# Fitting a nanobody to a helix and loop of 14 kDa phosphohistidine phosphatase

A proline in a surface loop, just past the end of a helix, was the landmark of this site on the target, 14 kDa phosphohistidine phosphatase. The binder was a nanobody (VHH). All structures and effects on binding described here were computed, so they are plausible estimates rather than measurements.

Target sequence: MASSGPTTNAQDQAEAAAMRKGEGRGGTIAGLPPCAIEDGLQKYVLIQVGEGHLVRGAVSAAYHRDAAQPCVEQLSALGVDYEVLGGGRIALDRASKSIKIYGFSYGFPWQGRPRHDITADVVQAHFPGWTVTTSDEGY

Starting nanobody: QVQLVESGGGLVQPGGRLRLSCAASGFIYNLWVMQWYRQSPGTERELVAAISNDGIVTDYGDSVKGRFTISRDNAKTTVYLEMNSLKPEDTATYYCSALRHTTQYWGRGTQVTVSS

Predicted complex (target, then binder):
């Protein structure tokens, strides 16, 4: 059933809360790219793993948990401690080589201020010649 | 104090080669993307090459792909630009830049002149 837009509901928030933090068995990440995002407008999540961070975005995600789920499953299978820190949107425009990072997620609310600055560092490292900006509106 | 000091510029014949260096200090170098830009009189600065903080991902301007190579040595806090098959249109002031998020630092530049 198609949703009316990129919003949330009680079920989404409950499922997002359940996957927000994982305690592992001493596993480590290997072969997981720090940044996996797509061309266009997408939901994204920022995931903390140890002192490092992973950025995951998906144009097809109806909810932020949809953008997080493949990576959370990979981390759980690897036995890695992680926490989804929050989410928002990424607008990637390949023609202009620009990326804008903004917004928020009701499913994964930021604890404190949004950390789009961390996301921007991860994204910039994957796109070192691109213009990467964040929006400070409402934060 | 942030400092980016370029060196290695000079006069070279068409088809020649040069290696530029940029020594960096005053910031945590391993966290920053490093870039080379160039500017000819009457034009805007243009990106020549960029390299991620860990050195794994690079990007190049279309006019220099296949001829220029960017690299970095994080232990020496230095970024390099190897320039091969130089052409007169590569004549410009070359600037080292460090970028993190929205903060960008610039060096003073080094002149490269490609002429017979």
């Amino acid at each position: 059933m198609a949703s009316s837009g990129p919003t949330t509901n009680a079920q989404d928030q409950a499922e997002a809360a359940a996957m927000r933090k994982g305690e592992g068995r001493g596993g480590t990440i290997a072969g997981l790219p720090p940044c996996a995002i797509e061309d266009g407008l997408q939901k994204y999540v920022l995931i903390q793993v140890g002192e490092g961070h992973l950025v995951r975005g998906a144009v097809s995600a109806a909810y932020h948990r949809d953008a997080a789920q493949p990576c959370v499953e990979q981390l759980s299978a690897l036995g890695v401690d992680y926490e989804v820190l929050g989410g928002g949107r990424i607008a990637l425009d390949r023609a202009s080589k620009s990326i804008k990072i903004y917004g928020f997620s009701y499913g994964f609310p930021w604890q404190g201020r949004p950390r789009h600055d961390i996301t921007a560092d991860v994204v910039q490292a994957h796109f070192p010649g691109w213009t990467v900006t964040t929006s400070d509106e409402g934060y | 104090q942030v400092q980016l000091v370029e060196s290695g510029g000079g006069l070279v014949q068409p088809g020649g080669r040069l290696r530029l260096s940029c020594a960096a200090s005053g910031f945590i170098y391993n966290l920053w993307v490093m870039q080379w830009y160039r500017q000819s009189p009457g034009t805007e600065r243009e990106l020549v090459a960029a390299i991620s903080n860990d050195g794994i991902v690079t990007d190049y301007g279309d006019s220099v792909k296949g001829r220029f190579t960017i690299s970095r040595d994080n232990a020496k806090t230095t970024v390099y630009l190897e320039m091969n098959s130089l052409k007169p249109e590569d004549t410009a002031t070359y600037y080292c830049s460090a970028l993190r998020h929205t903060t960008q630092y610039w060096g003073r530049g080094t002149q490269v002149t490609v002429s017979s």

Residues are numbered sequentially along each chain, without an antibody numbering scheme.

In the starting model, the target's Pro128 lay against the binder's Val33 in CDR1 and Ala50 and Val57 in CDR2, while its backbone formed a hydrogen bond with binder Gln35. Nearby, binder Leu47 rested on target Gly129, binder Ser52 met target Ala125, and binder Asp59 formed a salt bridge with target Lys97. The binder's CDR3 faced the helix through Leu99, Arg100 and His101.

Each trial modified the working design, meaning the best design up to that point, and was judged against it.

## The loop's edge and the helix aspartate

The first trial made the framework substitution p.Leu47Phe, and computed binding went down. Leucine had rested on the target's Gly129, whereas the phenylalanine variant could not be placed reliably on the target. Glycine offers only backbone to lean on, and a rigid ring may have fitted that surface less easily.

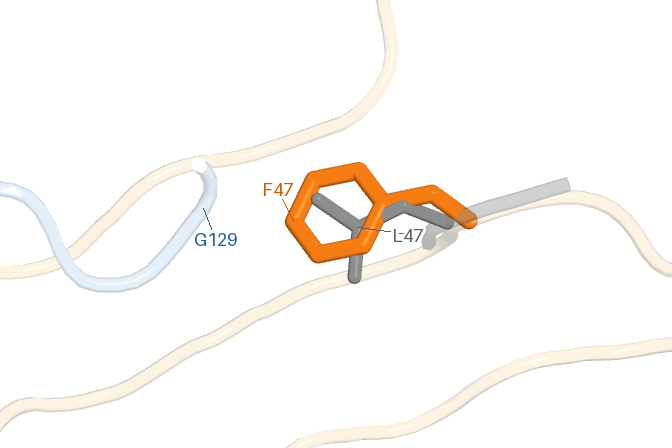
The p.Leu47Phe substitution beside target Gly129, with the old side chain in gray, the new one in orange and the target in blue. Dashes in these pictures mark polar contacts in a single prediction; the discussion ignores those that don't recur across predictions.

With p.Arg100Leu in CDR3, computed binding went down sharply. Arginine had formed a salt bridge with Asp121 on the target's helix, and no dependable binding arrangement emerged without it. Leucine can offer a carboxylate neither charge nor a side-chain hydrogen bond, which probably accounted for the loss.

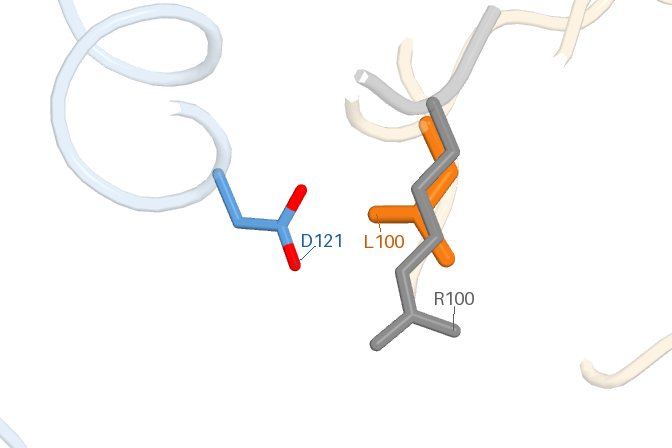
The p.Arg100Leu substitution opposite target Asp121.

## CDR2 against the proline

Two CDR2 substitutions, p.Ala50Val and p.Ser52Gly, together sent computed binding far down. The original alanine had touched target Pro128 and the serine target Ala125, but the variant's position was uncertain. Valine adds branching near the backbone, while glycine removes a side chain and adds flexibility. Either could have been responsible.

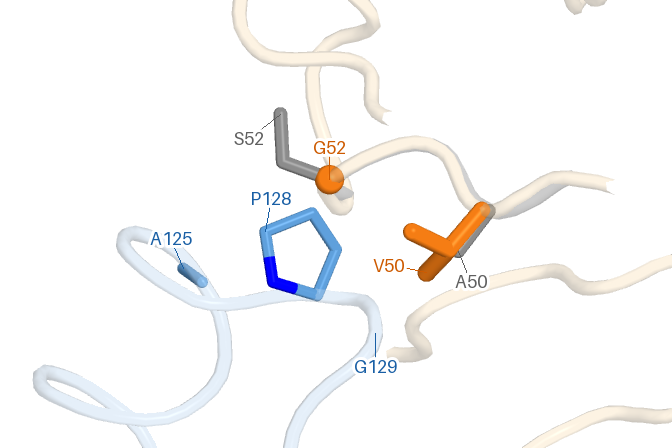
The p.Ala50Val and p.Ser52Gly variant overlaid on the earlier pose, near target Ala125, Pro128 and Gly129.

Tried alone, p.Ala50Leu also drove computed binding steeply down. Alanine's methyl group had sat directly against target Pro128, and with leucine the model found no convincing fit. Both side chains are nonpolar, so size was the likelier problem: extra carbons at an already close contact can hold the surrounding surfaces apart.

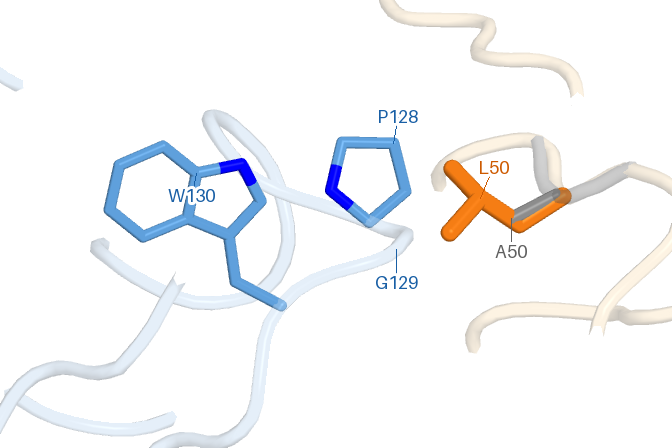
The p.Ala50Leu variant overlaid on the earlier pose, near target Pro128, Gly129 and Trp130.

Next came p.Ser52Met, and computed binding went down by a wide margin. Serine had fitted against target Ala125 near the end of the helix, while methionine's contacts could not be established. Its long side chain may have needed more room than this spot allowed.

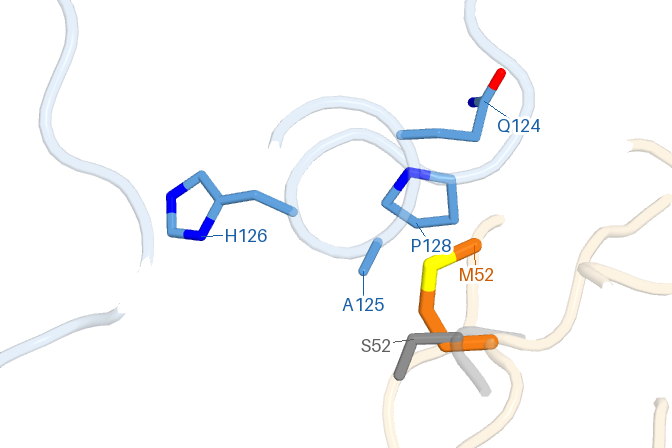
The p.Ser52Met substitution beside target Gln124, Ala125, His126 and Pro128.

## CDR3 opposite the aspartate

Under p.Arg100His, computed binding went down, though less than it had with leucine. Arginine's salt bridge to target Asp121 gave way to a poorly defined complex. Histidine can form hydrogen bonds but is shorter and mostly uncharged at neutral pH, so it was plausibly only a partial replacement.

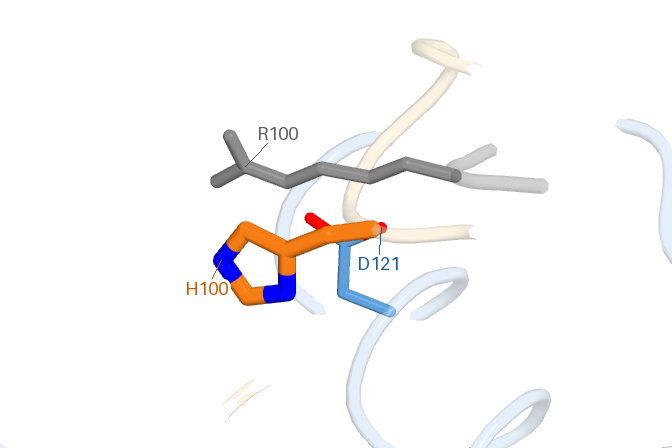
The p.Arg100His substitution facing target Asp121.

At the same position, p.Arg100Lys made computed binding go up. Lysine kept the salt bridge with target Asp121 and also lay snugly against that residue. Elsewhere, binder His101 gained a backbone hydrogen bond to the same aspartate, and binder Asp59 came into contact with target Gly129.

Taken together, the variants at this position suggested that positive charge mattered, and that lysine's smaller charged tip let CDR3 settle more comfortably on the helix. Lys100 entered the working design.

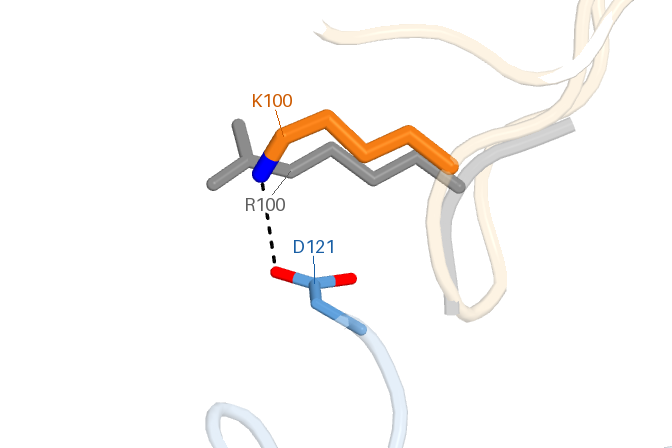
The p.Arg100Lys substitution next to target Asp121.

## The proline loop and the helix glutamine

The substitution p.Ala50Leu was then repeated with binder Lys100 present, and computed binding again went far down. As before, alanine's contact with target Pro128 was exchanged for an unreliable fit. The revised CDR3 apparently could not offset added bulk in CDR2.

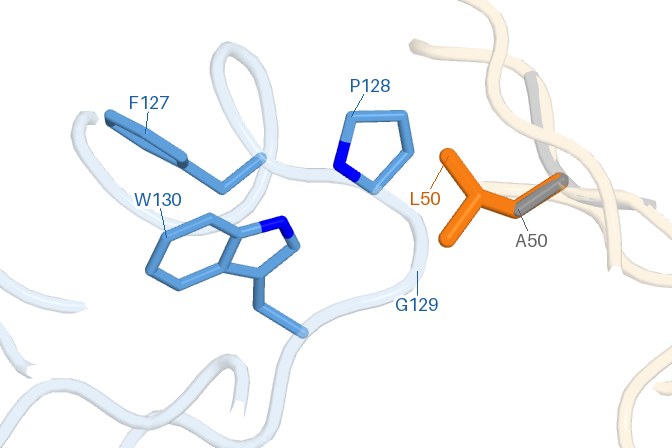
The p.Ala50Leu variant superimposed on the earlier pose, with target Phe127, Pro128, Gly129 and Trp130.

An aromatic substitution there, p.Ala50Tyr, brought computed binding down heavily. Aromatic rings often stack well on proline, yet no trustworthy arrangement replaced alanine's contact with target Pro128. Stacking needs space, and a gap suited to a methyl group probably could not admit a ring.

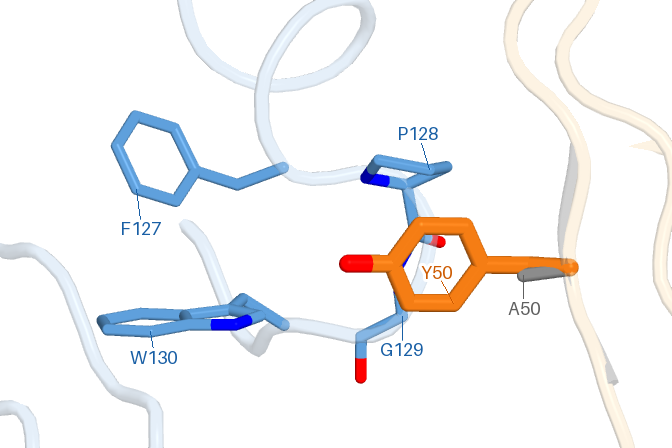
The p.Ala50Tyr variant superimposed on the earlier pose, with the target's Phe127 through Trp130.

When p.Ile51Leu in CDR2 was combined with p.Leu99Pro in CDR3, computed binding went down markedly. Binder Ile51 had only grazed target Pro128, while binder Leu99 had leaned on target Gln124. The new contacts were unresolved. Proline restricts the backbone and removes its amide hydrogen, so it may have distorted CDR3, but the trial did not separate the two changes.

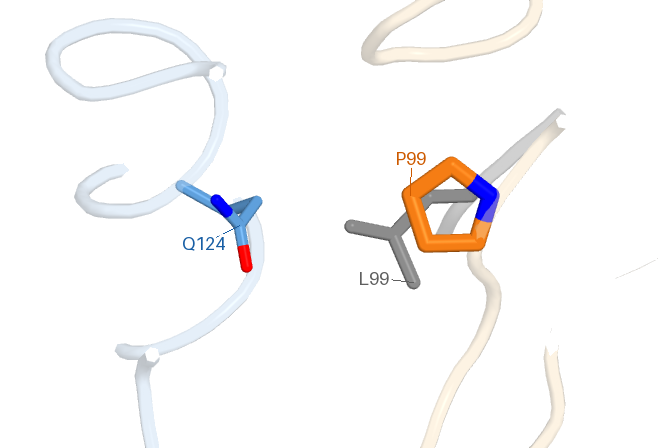
The p.Leu99Pro substitution near target Gln124, with the variant overlaid on the earlier pose.

The single substitution p.Leu99Gln took computed binding a long way down. Leucine had pressed against target Gln124, and although two glutamines could in principle form hydrogen bonds, the variant had no well-defined placement. This suggested that the position needed a nonpolar surface. Even a polar target residue has methylene groups that a hydrophobic partner can cover.

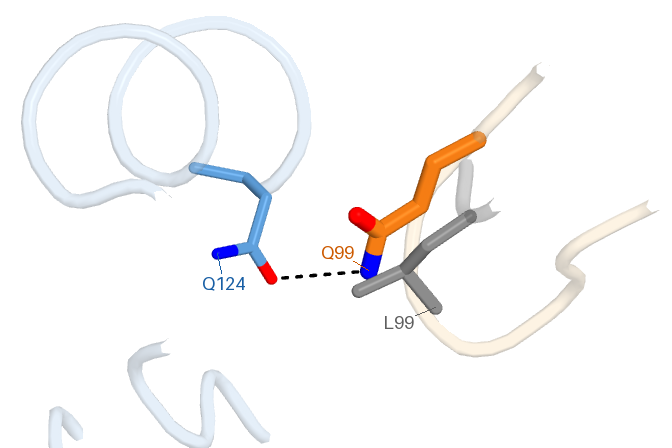
The p.Leu99Gln substitution beside target Gln124.

## Along the helix and across to the loop

After p.His101Tyr in CDR3, computed binding stayed about level. Histidine had touched the target's Asp117, Ala120 and Thr134 and made a backbone hydrogen bond to its Asp121. Tyrosine instead lay against the two aspartates. One set of ring contacts seemed about as useful as the other, and the working design kept histidine.

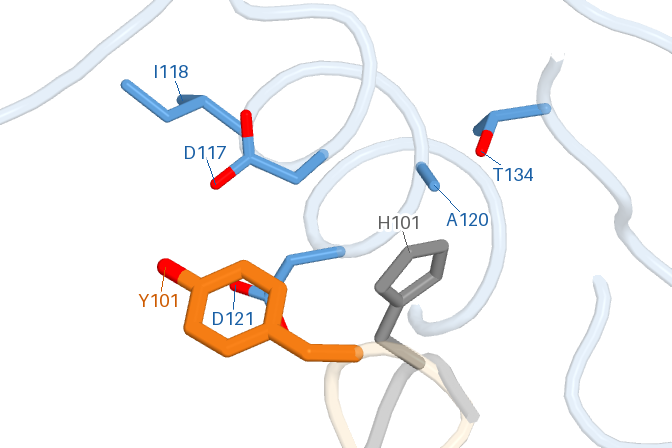
The p.His101Tyr substitution among target Asp117, Ile118, Ala120, Asp121 and Thr134.

Pairing p.Leu47Ile with p.Ala50Met pushed computed binding far down. The original residues had met target Gly129 and Pro128, respectively, and the variant could not be seated with any certainty. Crowding by methionine would match the other enlargements of binder Ala50, although the framework isoleucine may also have contributed.

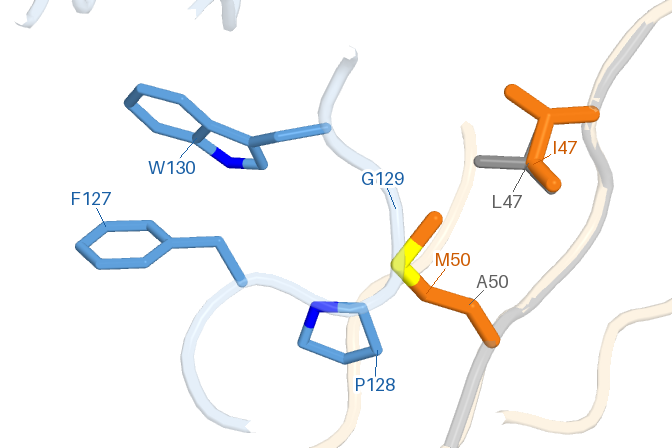
The p.Leu47Ile and p.Ala50Met variant overlaid on the earlier pose, beside the target's Phe127 through Trp130.

With p.His101Ser, computed binding went up. Serine gave up the ring's contacts with target Asp117, Ala120 and Thr134 but kept the backbone hydrogen bond to target Asp121. It also added hydrogen bonds to that aspartate and to the backbone of target Asp117.

A hydroxyl on a short side chain can reach polar groups close to its own main chain, which may have suited this acidic stretch better than either ring did. Ser101 joined Lys100 in the working design.

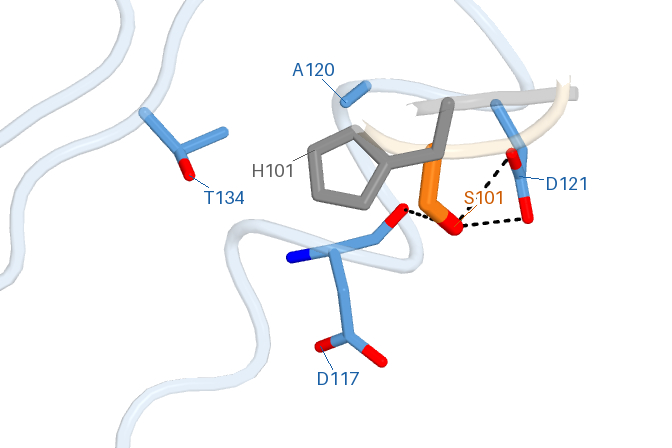
The p.His101Ser substitution among target Asp117, Ala120, Asp121 and Thr134.

The following trial combined p.Leu47Phe with p.Leu99Asp, and computed binding went down steeply. The leucines had rested on target Gly129 and Gln124, respectively, and the model gave no firm picture of their replacements. Phenylalanine had already been unfavorable alone. Aspartate may have added to the cost by putting a negative charge into a packing position near an acidic helix.

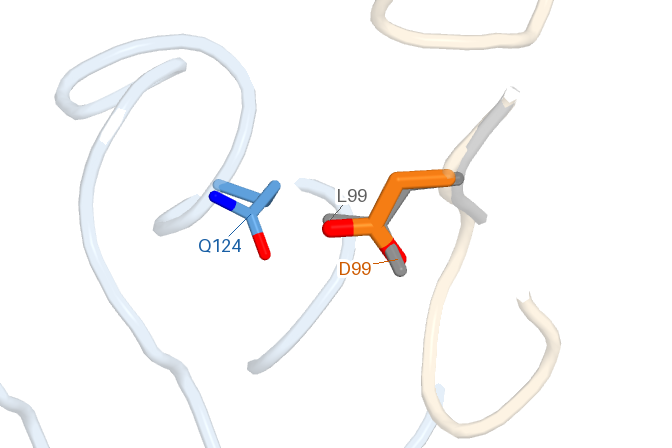
The p.Leu99Asp substitution near target Gln124, with the variant superimposed on the earlier pose.

## The outskirts of the interface and the helix face

In CDR1, p.Ile28Thr left computed binding essentially unchanged. Neither isoleucine nor threonine made a persistent contact with the target, so the shift toward a smaller, more polar side chain presumably mattered little. The working design retained isoleucine.

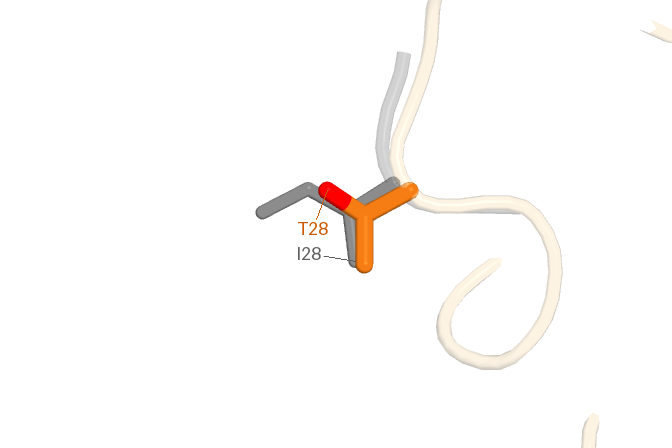
The p.Ile28Thr substitution, with no target residue near enough to be drawn.

Together, p.Ile51Ala and the reversal p.Ser101His sent computed binding sharply down. Alanine, like isoleucine before it, only brushed target Pro128. Histidine touched target Asp117 but lacked serine's hydrogen bonds to that residue and to target Asp121. The earlier comparison of histidine with serine suggested that the reversal explained part of the drop, and trimming the isoleucine may also have weakened the support beneath CDR2.

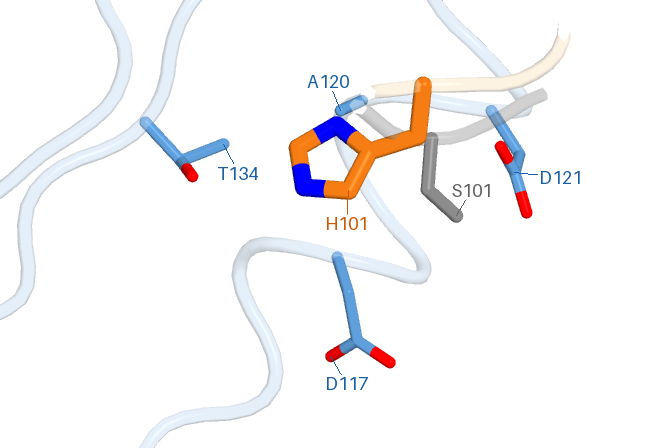
The p.Ser101His substitution with target Asp117, Ala120, Asp121 and Thr134.

When p.Tyr29Phe in CDR1 accompanied p.Leu99Ile in CDR3, computed binding went up. Neither aromatic residue at binder position 29 touched the target consistently, and isoleucine leaned on target Gln124 as leucine had. Elsewhere, binder Thr102 gained contact with target Thr133, while binder Asp59 lost its salt bridge with target Lys97.

Isoleucine preserved nonpolar character in a different shape, which might have shifted CDR3. However, the contacts did not clearly explain the gain, and neither substitution could be credited alone. Both were carried forward.

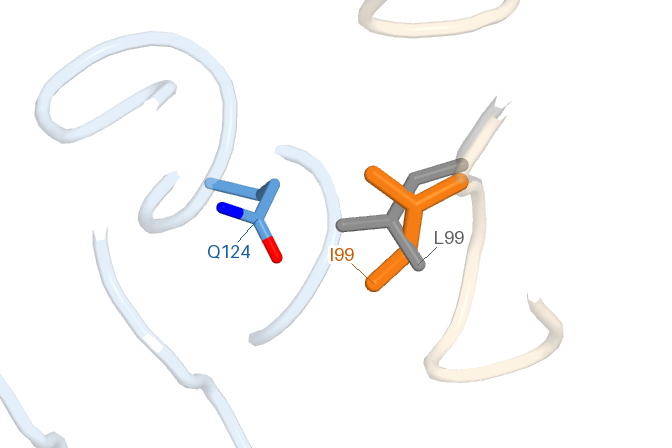
The p.Leu99Ile substitution against target Gln124.

## The interface as a whole

The best design overall carried p.Tyr29Phe, p.Leu99Ile, p.Arg100Lys and p.His101Ser. Its computed binding had gone up greatly from the start, and its interface was predicted with confidence.

Final nanobody: QVQLVESGGGLVQPGGRLRLSCAASGFIFNLWVMQWYRQSPGTERELVAAISNDGIVTDYGDSVKGRFTISRDNAKTTVYLEMNSLKPEDTATYYCSAIKSTTQYWGRGTQVTVSS

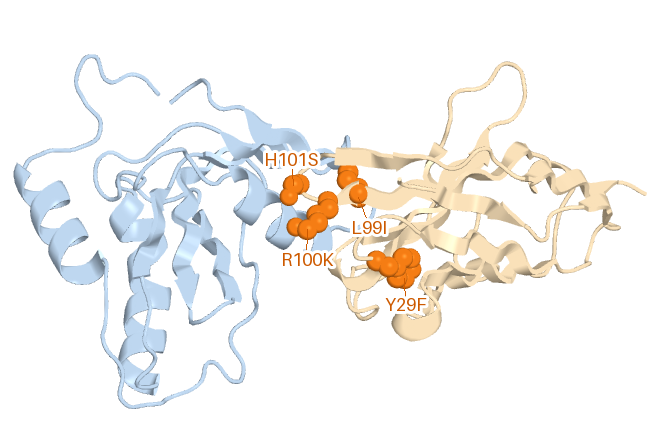
The whole final complex, with the target in pale blue, the binder in pale orange and the side chains that differ from the start as orange spheres.

Around the target's Pro128, the predictions favored preserving a close fit. Binder Val33, Gln35 and Val57 engaged the proline in both the starting and final models, though they were never varied. Alanine was preferred at binder position 50, serine at 52 and leucine at 47. Every variant that enlarged position 50 fared much worse, as did methionine at 52, and phenylalanine at 47 carried a milder cost.

Along the helix, the predictions favored a branched nonpolar side chain at binder position 99 against target Gln124. At position 100 they favored a positive charge facing target Asp121, with lysine ahead of arginine, and at 101 a small hydrogen-bonding serine directed at the same aspartate. They argued against added bulk beside the proline loop, a polar side chain at binder position 99, and any loss of the positive charge at 100.